Swaps at a nanobody interface on gamma-glutamylcyclotransferase

The site on this enzyme sets a mixed chemical problem. An arginine sits among small and nonpolar helix side chains, so a binder has to satisfy a positive charge and cover greasy surface in the same small area. Around this center lie a tyrosine, a proline-rich loop, and a loop where a basic and an acidic residue are neighbors. A side chain that suits one of these features can easily offend the next.

The target is gamma-glutamylcyclotransferase from Alphaproteobacteria, possibly one domain of it. The binder is a nanobody. All of this is computed: a predicted structure supplies the contacts and a model's score of the interface ranks each variant, with no laboratory measurement behind either.

Target: MSGAEQFLFACGSFQKEAVQERVFGHRLSGKPDALVGYRREPFVQPSTDASERVDGMVFRVTDADLAAADAYEPPNYRRSVVKTASGVLAWVYLRQI
Starting nanobody: QVQLVESGGGLVQAGGSLRLSCAASGNLSDVNLVGWYRQTPGSQRELVATIILNRLKDAGNTNYVDSVKGRFTISGDNAKNTVYLQMSSLKPEDTAVYYCNLLNIGFGYDTVYDYWGQGTQVTVSS

Predicted complex (target, then binder):
């Protein structure tokens, strides 16, 4: 029995190995990627300019990793699935209005 | 500017218990990732246990290295800005200097500030 392979897009503190160790208990395996049609400031969100992008990393994660990320993120953030610039379906934490 | 003060180390017989404390003071953000590390002479510091102190939520996430699971328990008290490591069933191989490390997570979750305590010696005699 194996869990489905899952991915997490991050452009903030999850990119730091020291943070990964503390939040997940291990380092994550990741590759550079981006969210096209998103802007980073003042927080990551869809952009009215479809050519804007947010650069970051896509990490391979487990369900346990996602539970740990849920516990870490602020209470006004929820994760949603997005398709990255490279075509990967990945979770991203987005601020809720 | 955060300061960390460890306490609770000492000499204990194998099978005994100790409780380490790491008290944090200064300008703490709402989210701090706290870890206990240990180091023997000639080796790098190794992670022992971690806890997330999050003032915005009630529950913290904890992780342990395999060699201490079931014997060590990390816990936190947000009101006192203090993290504890309860060590039970101590073995001679647990002998080390134990360091508290705090990662202060800045607003926006982009900035991480790293702070270390001075360490406290734990010696487990056989």
């Amino acid at each position: 029995m194996s869990g489905a392979e899952q991915f997490l897009f991050a452009c903030g503190s999850f990119q730091k190995e020291a943070v990964q160790e503390r939040v997940f208990g291990h380092r994550l395996s990741g590759k550079p990627d981006a969210l096209v049609g998103y802007r980073r400031e003042p927080f990551v969100q869809p952009s009215t300019d479809a050519s804007e992008r947010v650069d970051g990393m896509v990490f391979r994660v487990t369900d346990a990793d996602l539970a740990a990320a849920d516990a870490y993120e602020p209470p006004n953030y929820r994760r949603s699935v997005v398709k990255t610039a490279s075509g990967v379906l990945a979770w991203v934490y987005l601020r809720q209005i | 500017q955060v300061q960390l003060v460890e306490s609770g180390g000492g000499l204990v017989q194998a099978g005994g218990s100790l409780r380490l404390s790491c008290a944090a003071s200064g300008n703490l953000s709402d989210v701090n990732l706290v870890g206990w590390y240990r180091q023997t002479p000639g080796s790098q510091r190794e992670l022992v246990a971690t806890i997330i102190l999050n003032r915005l939520k009630d529950a913290g996430n904890t992780n342990y290295v395999d060699s201490v699971k079931g014997r060590f328990t990390i816990s936190g008290d947000n009101a006192k800005n203090t993290v504890y490591l309860q060590m039970s069933s101590l073995k001679p191989e647990d002998t080390a200097v134990y360091y508290c490390n705090l990662l202060n997570i800045g607003f926006g979750y982009d900035t991480v500030y790293d702070y270390w305590g001075q360490g406290t010696q734990v010696t487990v005699s056989s």

Numbers run sequentially along each chain as shown, not by an antibody scheme. Swapped positions are always the binder's; the residues they touch are the target's. The template is the running best design, and each variant is compared with it.

In the starting template, L33, Y37, T50, N63, N101 and L103 of the binder all gather around the target's R22. I52 covers V23 and Y72, L56 and K57 reach the loop at P74 and P75, Y109 meets S13, Y72 and P74, and D110 pairs with R40.

1. Variant 1 makes two swaps in CDR1: L to Y at position 33 and G to Y at position 35. L33 rests against V19, R22 and Y72 and makes a backbone hydrogen bond to R22, while G35 only grazes R22. The pair is predicted to bind worse, and the template stays. The model gives no reliable placement for either tyrosine. Two bulky aromatic rings may be too much for the space beside R22, though the pair cannot say which one matters more.

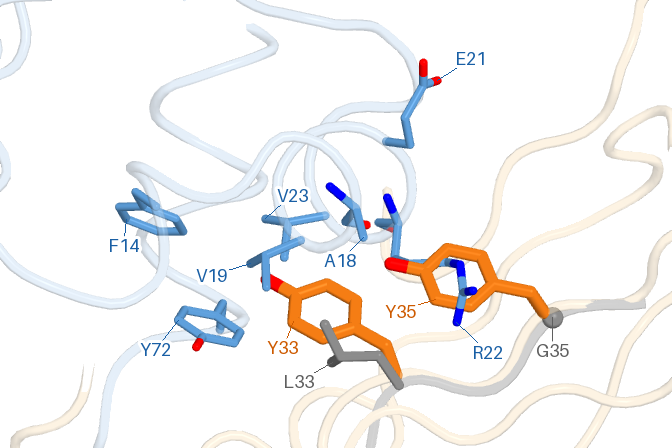
Y at positions 33 and 35 (orange) over the old L and G (gray), laid onto the earlier design's pose, with target residues including V19, R22 and Y72 in blue. Each close-up shows one of several predicted models, with close polar atoms joined by dashes; the description keeps to bonds found in a majority of the models.

2. Variant 2 is a single swap, L to I at position 33, the CDR1 residue that touches V19, R22 and Y72. Predicted affinity decreases, and the template is kept. No dependable new contacts can be read. Isoleucine matches leucine in size and polarity, so the likely cause is its different branching.

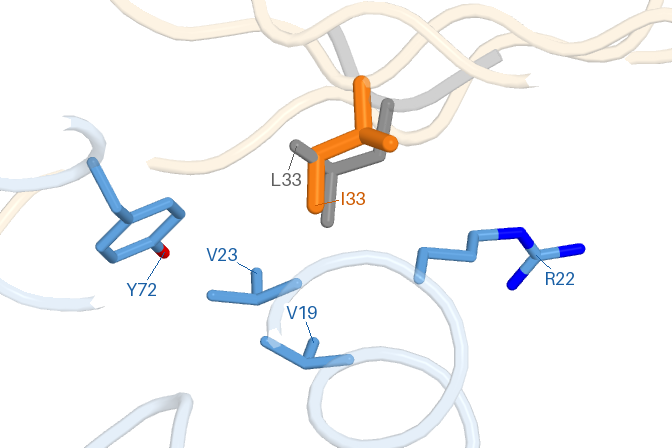
L to I at position 33, with target residues V19, R22, V23 and Y72.

3. Variant 3 changes CDR2 twice: N to I at position 54 and L to F at position 56. N54 makes only light contact with A71 and Y72; L56 lies against P75. Together the swaps are predicted to be damaging, so the template does not change. The pose is too uncertain to show where the new side chains go. One possible factor is the loss of a polar side chain at 54, but the old contacts there are too slight to settle it.

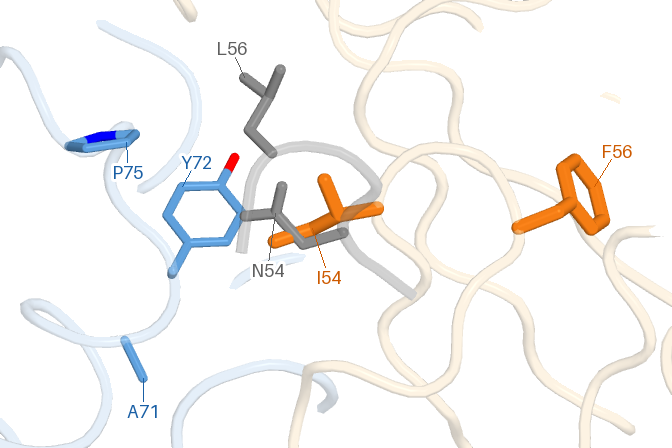
N to I at position 54 and L to F at position 56, with target residues A71, Y72 and P75.

4. Variant 4 combines L to I at position 33 with T to Q at position 50 in CDR2. L33 has the contacts described above, and T50 touches R22 and hydrogen-bonds to its backbone through its side chain. Predicted binding is reduced, leaving the template in place. The new contacts are not resolved. The swap at 33 is already predicted to be harmful alone, so the part played by the longer glutamine remains open.

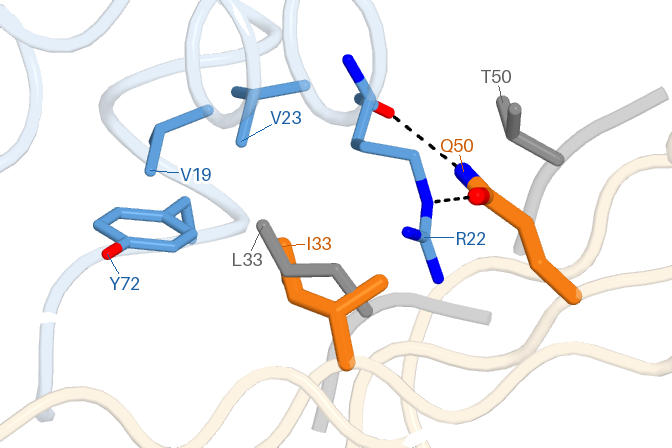
L to I at position 33 and T to Q at position 50, with target residues V19, R22, V23 and Y72.

5. Variant 5 alters CDR3 at two points, N to P at position 101 and Y to V at position 109. N101 hydrogen-bonds to R22 and rests on it. Y109 is held to S13 by backbone hydrogen bonds, and its ring covers Y72 and P74. The double swap is predicted to destabilize the complex and is not carried forward. Where the new residues settle is unclear. Valine lacks tyrosine's ring and proline lacks asparagine's amide, so either loss could contribute.

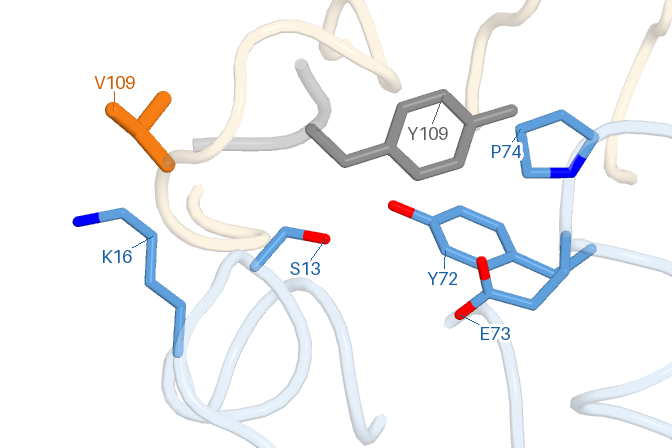
Y to V at position 109, laid onto the earlier design's pose, with target residues S13, K16, Y72, E73 and P74.

6. Variant 6 pairs L to V at position 33 with N to Y at position 101. The first residue touches V19, R22 and Y72, and the second hydrogen-bonds to R22. This variant is predicted to bind worse, and the template stands. The prediction does not fix the new side chains in place. Tyrosine is much larger than asparagine and lacks its amide, which may disturb the contact with R22, but the swap at 33 could be equally responsible.

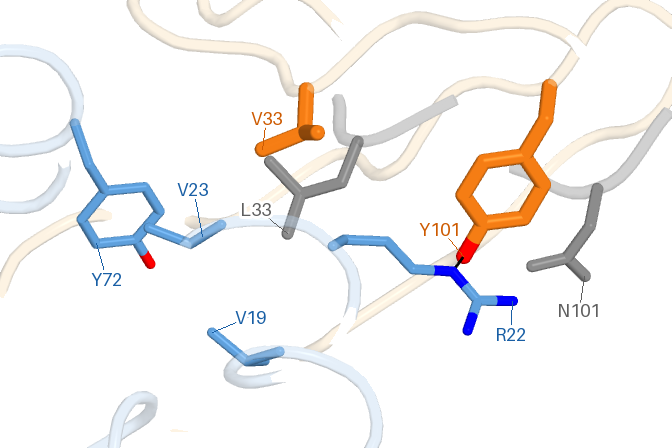
L to V at position 33 and N to Y at position 101, with target residues V19, R22, V23 and Y72.

7. Variant 7 returns to position 33 alone, with L to W. The leucine being replaced touches V19, R22 and Y72. The swap is predicted to be damaging, so the template remains. Its new contacts cannot be trusted. Tryptophan is the largest natural side chain, and its bulk is the probable difficulty.

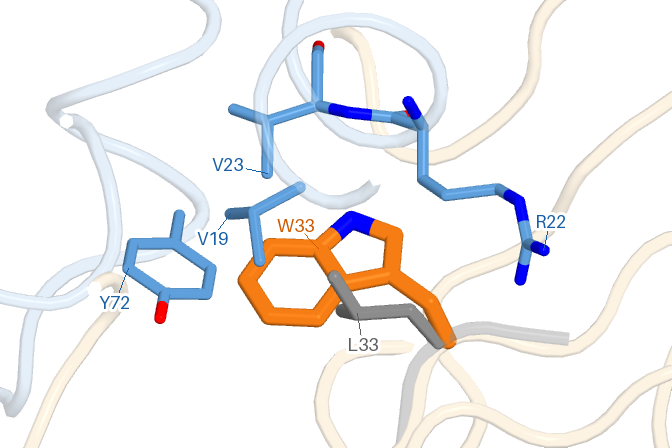
L to W at position 33, laid onto the earlier design's pose, with target residues V19, R22, V23 and Y72.

8. Variant 8 joins T to I at position 50 with D to R at position 110 in CDR3. T50 hydrogen-bonds to the backbone of R22, and D110 forms a salt bridge with R40. Predicted affinity decreases, and neither swap is kept. The model leaves the new contacts undecided. Isoleucine cannot replace threonine's side-chain hydrogen bond, which may be part of the cost; the effect of reversing the charge at 110 is not separated here.

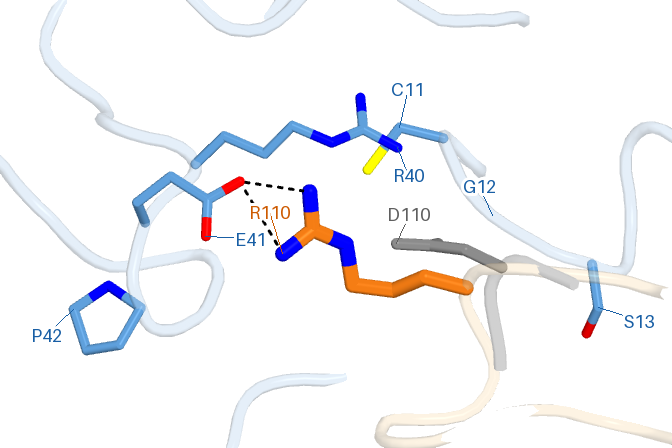
D to R at position 110, with target residues C11, G12, S13, R40, E41 and P42.

9. Variant 9 places G to L at position 35 beside N to I at position 54. G35 brushes R22, and N54 lightly meets A71 and Y72. Predicted binding is reduced, and the template is unchanged. No firm arrangement emerges for the new leucine or isoleucine. Glycine has no side chain, so leucine adds bulk near R22, a plausible but unisolated cause.

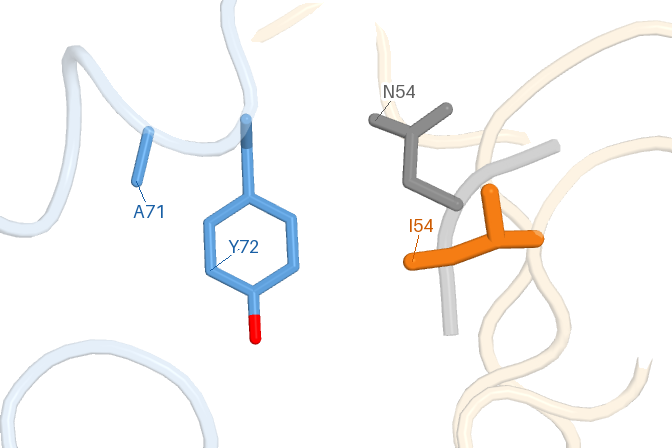
N to I at position 54, with target residues A71 and Y72.

10. Variant 10 swaps L to R at position 33 and I to V at position 105 in CDR3. L33 touches V19, R22 and Y72; I105 has only passing contact with V19 and Y72. The combination is predicted to bind worse, and the template holds. Its pose is not certain enough to list contacts. The new arginine would bring positive charge toward the target's own R22, a likely source of repulsion.

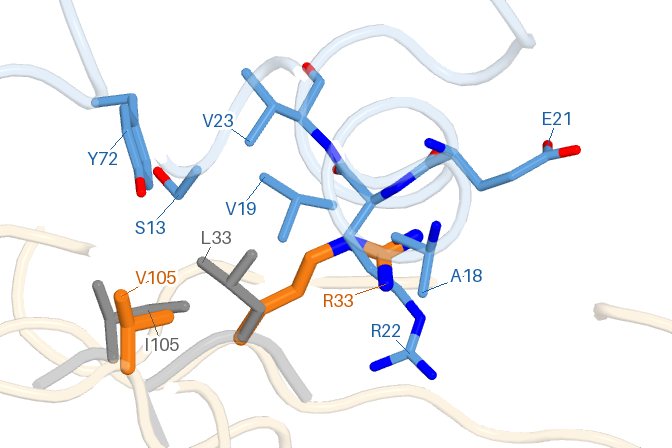
L to R at position 33 and I to V at position 105, laid onto the earlier design's pose, with target residues including V19, R22 and Y72.

11. Variant 11 cuts back two side chains, I to T at position 52 in CDR2 and Y to G at position 109. I52 covers V23 and Y72, while Y109 covers Y72 and P74 and bonds to S13 through its backbone. The complex is predicted to be destabilized, and the template stays. What replaces these contacts is not resolved. The two swaps together remove much nonpolar surface, which probably weakens the hold around Y72.

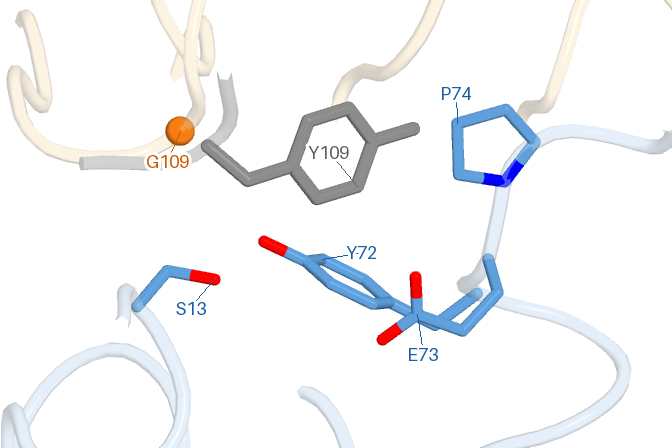
Y to G at position 109, with target residues S13, Y72, E73 and P74.

12. Variant 12 swaps F to E at position 107 and D to R at position 110, both in CDR3. F107 has no lasting contact with the target; D110 forms its salt bridge with R40. The pair is predicted to be advantageous, and both swaps enter the template. R110 now forms a salt bridge with E41, although it also sits near the positive R40, and the binder's Y109 gains contact with E73. The new charge pairing may help, but E107 still has no lasting contact and its share is unknown.

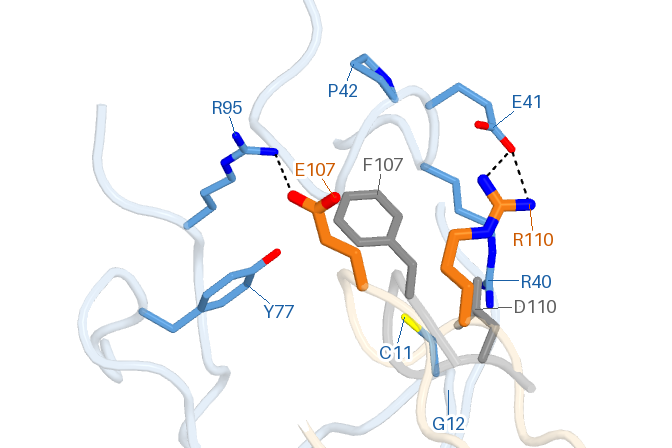
F to E at position 107 and D to R at position 110, with target residues including R40, E41 and P42.

13. Variant 13 is L to P at position 33, replacing the leucine that touches V19, R22 and Y72 and hydrogen-bonds to R22 through its backbone. Predicted affinity increases by a large margin, and P33 joins the template. The proline touches R22, V23 and Y72. Elsewhere on the binder, Y37 gains a hydrogen bond to E21, L47 meets G25 and I52 meets A71, while K57 loses a hydrogen bond to the backbone of A71 and V112 loses S13. Proline's ring restricts its own backbone, which may steady CDR1 in a favorable shape.

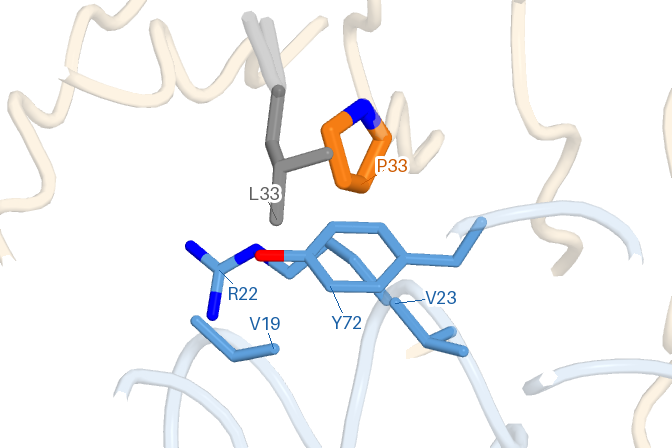
L to P at position 33, with target residues V19, R22, V23 and Y72.

14. Variant 14 swaps V to T at position 34 in CDR1 and D to E at position 114 in CDR3. V34 skims R22, and D114 forms a salt bridge with it. The pair is predicted to bind better, and both swaps are carried forward. T34 still skims R22 and E114 keeps the salt bridge, so the contacts do not explain the gain or show which swap provides it.

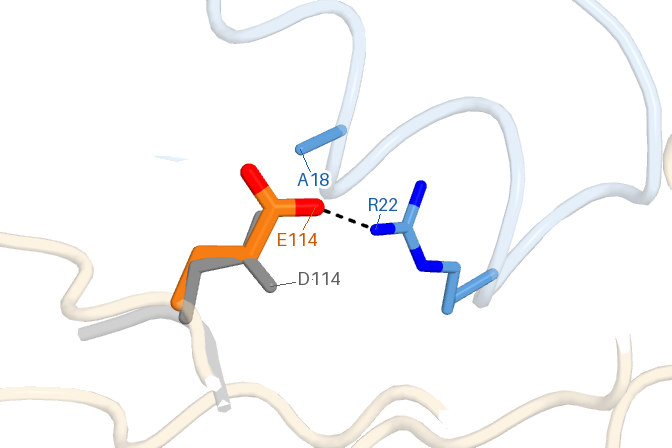
D to E at position 114, with target residues A18 and R22.

15. Variant 15 tests Y to L at position 109 alone. In the current template this tyrosine bonds to S13 through its backbone, hydrogen-bonds to the backbone of Y72 through its side chain, and covers Y72, E73 and P74. The swap is predicted to be damaging, and the template keeps its tyrosine. L109 has no lasting contact with the target. Leucine is nonpolar but has neither the aromatic ring nor the hydroxyl, the likely reason the contacts vanish.

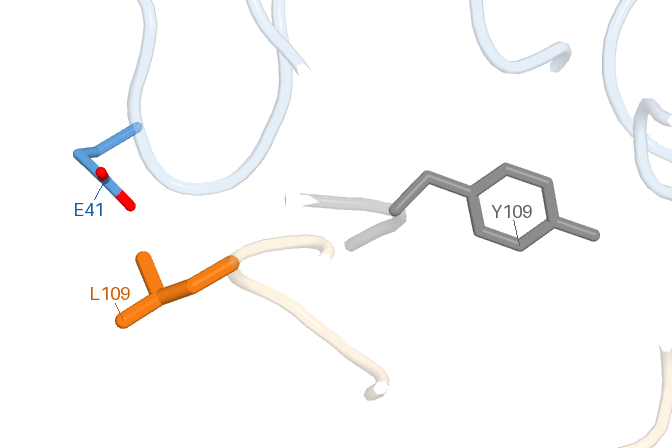
Y to L at position 109, with the old binder laid onto the new pose and target residue E41.

16. Variant 16 swaps N to E at position 54 and L to Y at position 56. N54 now hydrogen-bonds to the backbone of A71, and L56 lies against P75. Predicted binding is reduced, so neither swap is kept. E54 is left with slight contact to A71 and Y72, and Y56 finds no stable partner. The binder's K57 picks up a hydrogen bond to the A71 backbone, but this apparently does not make up for the lost nonpolar contact at P75.

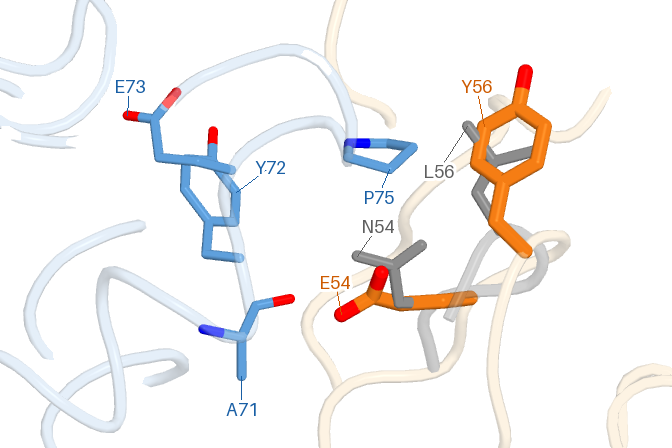
N to E at position 54 and L to Y at position 56, with target residues A71, Y72, E73 and P75.

17. Variant 17 brings in L to I at position 56 and I to F at position 105. L56 touches P75, and I105 touches Y72. The pair is predicted to bind worse, and the template stays. Both new side chains keep those partners, yet the binder's Y109 loses its backbone hydrogen bonds with S13 and its contact with E73. The larger ring at 105 may disturb CDR3, though the swap at 56 cannot be excluded.

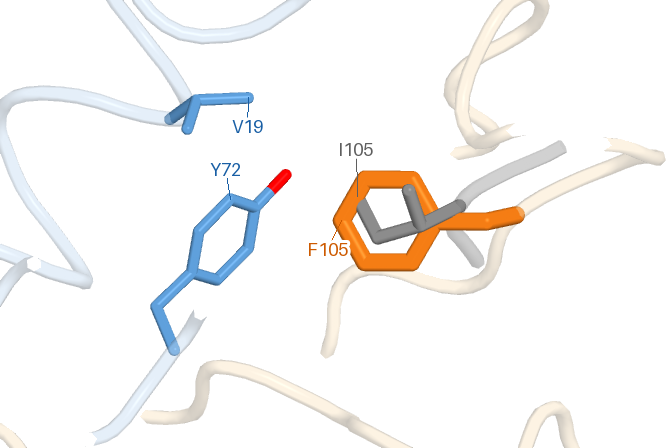
I to F at position 105, with target residues V19 and Y72.

18. Variant 18 swaps L to S at position 56 and R back to D at position 110. L56 touches P75. R110 forms a salt bridge with E41, and it lies along R40 and hydrogen-bonds to that residue's backbone despite the matching charges. Predicted affinity drops sharply, and the template is retained. The new contacts are not reliably placed. Aspartate cannot pair with the acidic E41, a probable part of the loss, while serine gives up nonpolar surface at P75.

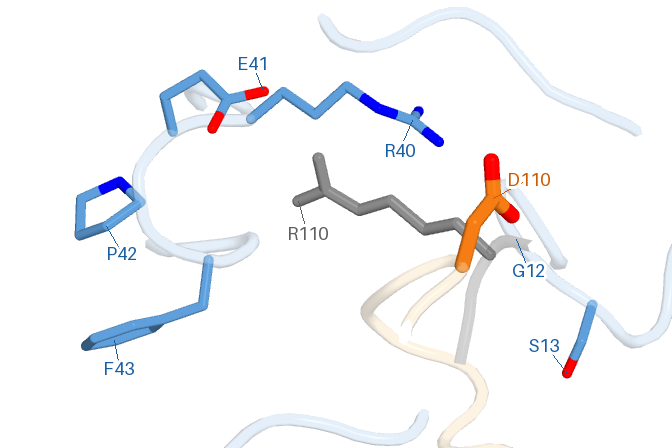
R to D at position 110, with target residues G12, S13, R40, E41, P42 and F43.

19. Variant 19 reverses position 33 alone, P to L. P33 touches R22, V23 and Y72. The reversal is predicted to be severely damaging, and the template keeps proline. L33 regains V19 and its backbone hydrogen bond to R22, K57 gains contacts with A71, and R110 gains a hydrogen bond to the backbone of P42. Against that, the binder's V31 loses Y72, Y37 loses E21 and L47 loses G25. The result is consistent with proline's restricted backbone helping to hold the wider arrangement.

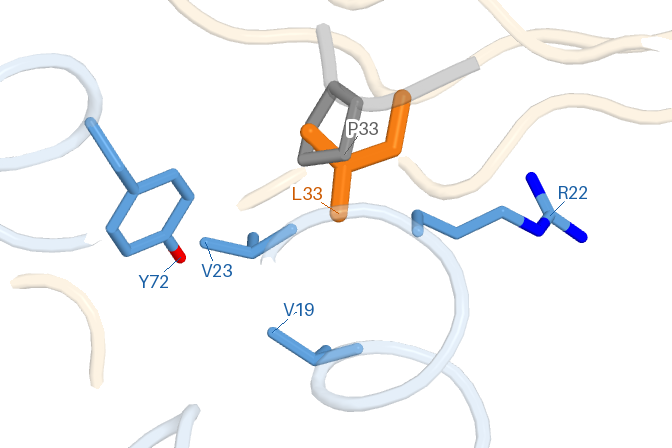
P to L at position 33, with target residues V19, R22, V23 and Y72.

The best design overall is the template set by variant 14. It carries P33, T34, E107, R110 and E114, and is predicted to bind far better than the starting nanobody.

Final design: QVQLVESGGGLVQAGGSLRLSCAASGNLSDVNPTGWYRQTPGSQRELVATIILNRLKDAGNTNYVDSVKGRFTISGDNAKNTVYLQMSSLKPEDTAVYYCNLLNIGEGYRTVYEYWGQGTQVTVSS

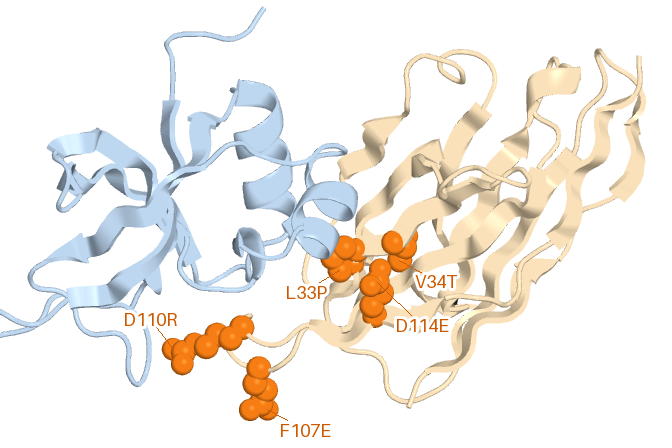
The whole final complex, with the target in pale blue, the binder in pale orange, and the side chains that differ from the start as orange spheres.

What this target wants from a binder

Position 33 gives the clearest lesson. The predictions favor proline there: it is a large gain over leucine, and reversing it is a large loss. Isoleucine and tryptophan also fare worse than leucine when tested alone, and tyrosine, valine and arginine do so in pairs. Being nonpolar is therefore not enough.

R22 is the center of the site. The predictions favor surrounding it with polar partners, N101 and T50, and an acid at 114. Every tested replacement at 101 or 50 is predicted to be worse, but always alongside another swap. Glutamate at 114 arrives with T34, so its own benefit is unproven. Glycine at 35 is best left alone, since both larger residues tried there belong to losing pairs.

Around Y72 and the proline loop, the predictions favor tyrosine at 109, where leucine alone is worse and valine and glycine are worse in pairs. They also favor isoleucine at 52 and 105, leucine at 56 and asparagine at 54, though only paired swaps support these choices.

Near R40 and E41, arginine at 110 looks preferable to aspartate. It gains alongside E107 and its removal costs heavily alongside S56, yet it also appears in a losing pair with I50, so its benefit may depend on an intact T50.

What to avoid, as far as these predictions go, is extra bulk or positive charge in CDR1 beside R22, loss of the aromatic ring at 109, and loss of nonpolar cover at P75.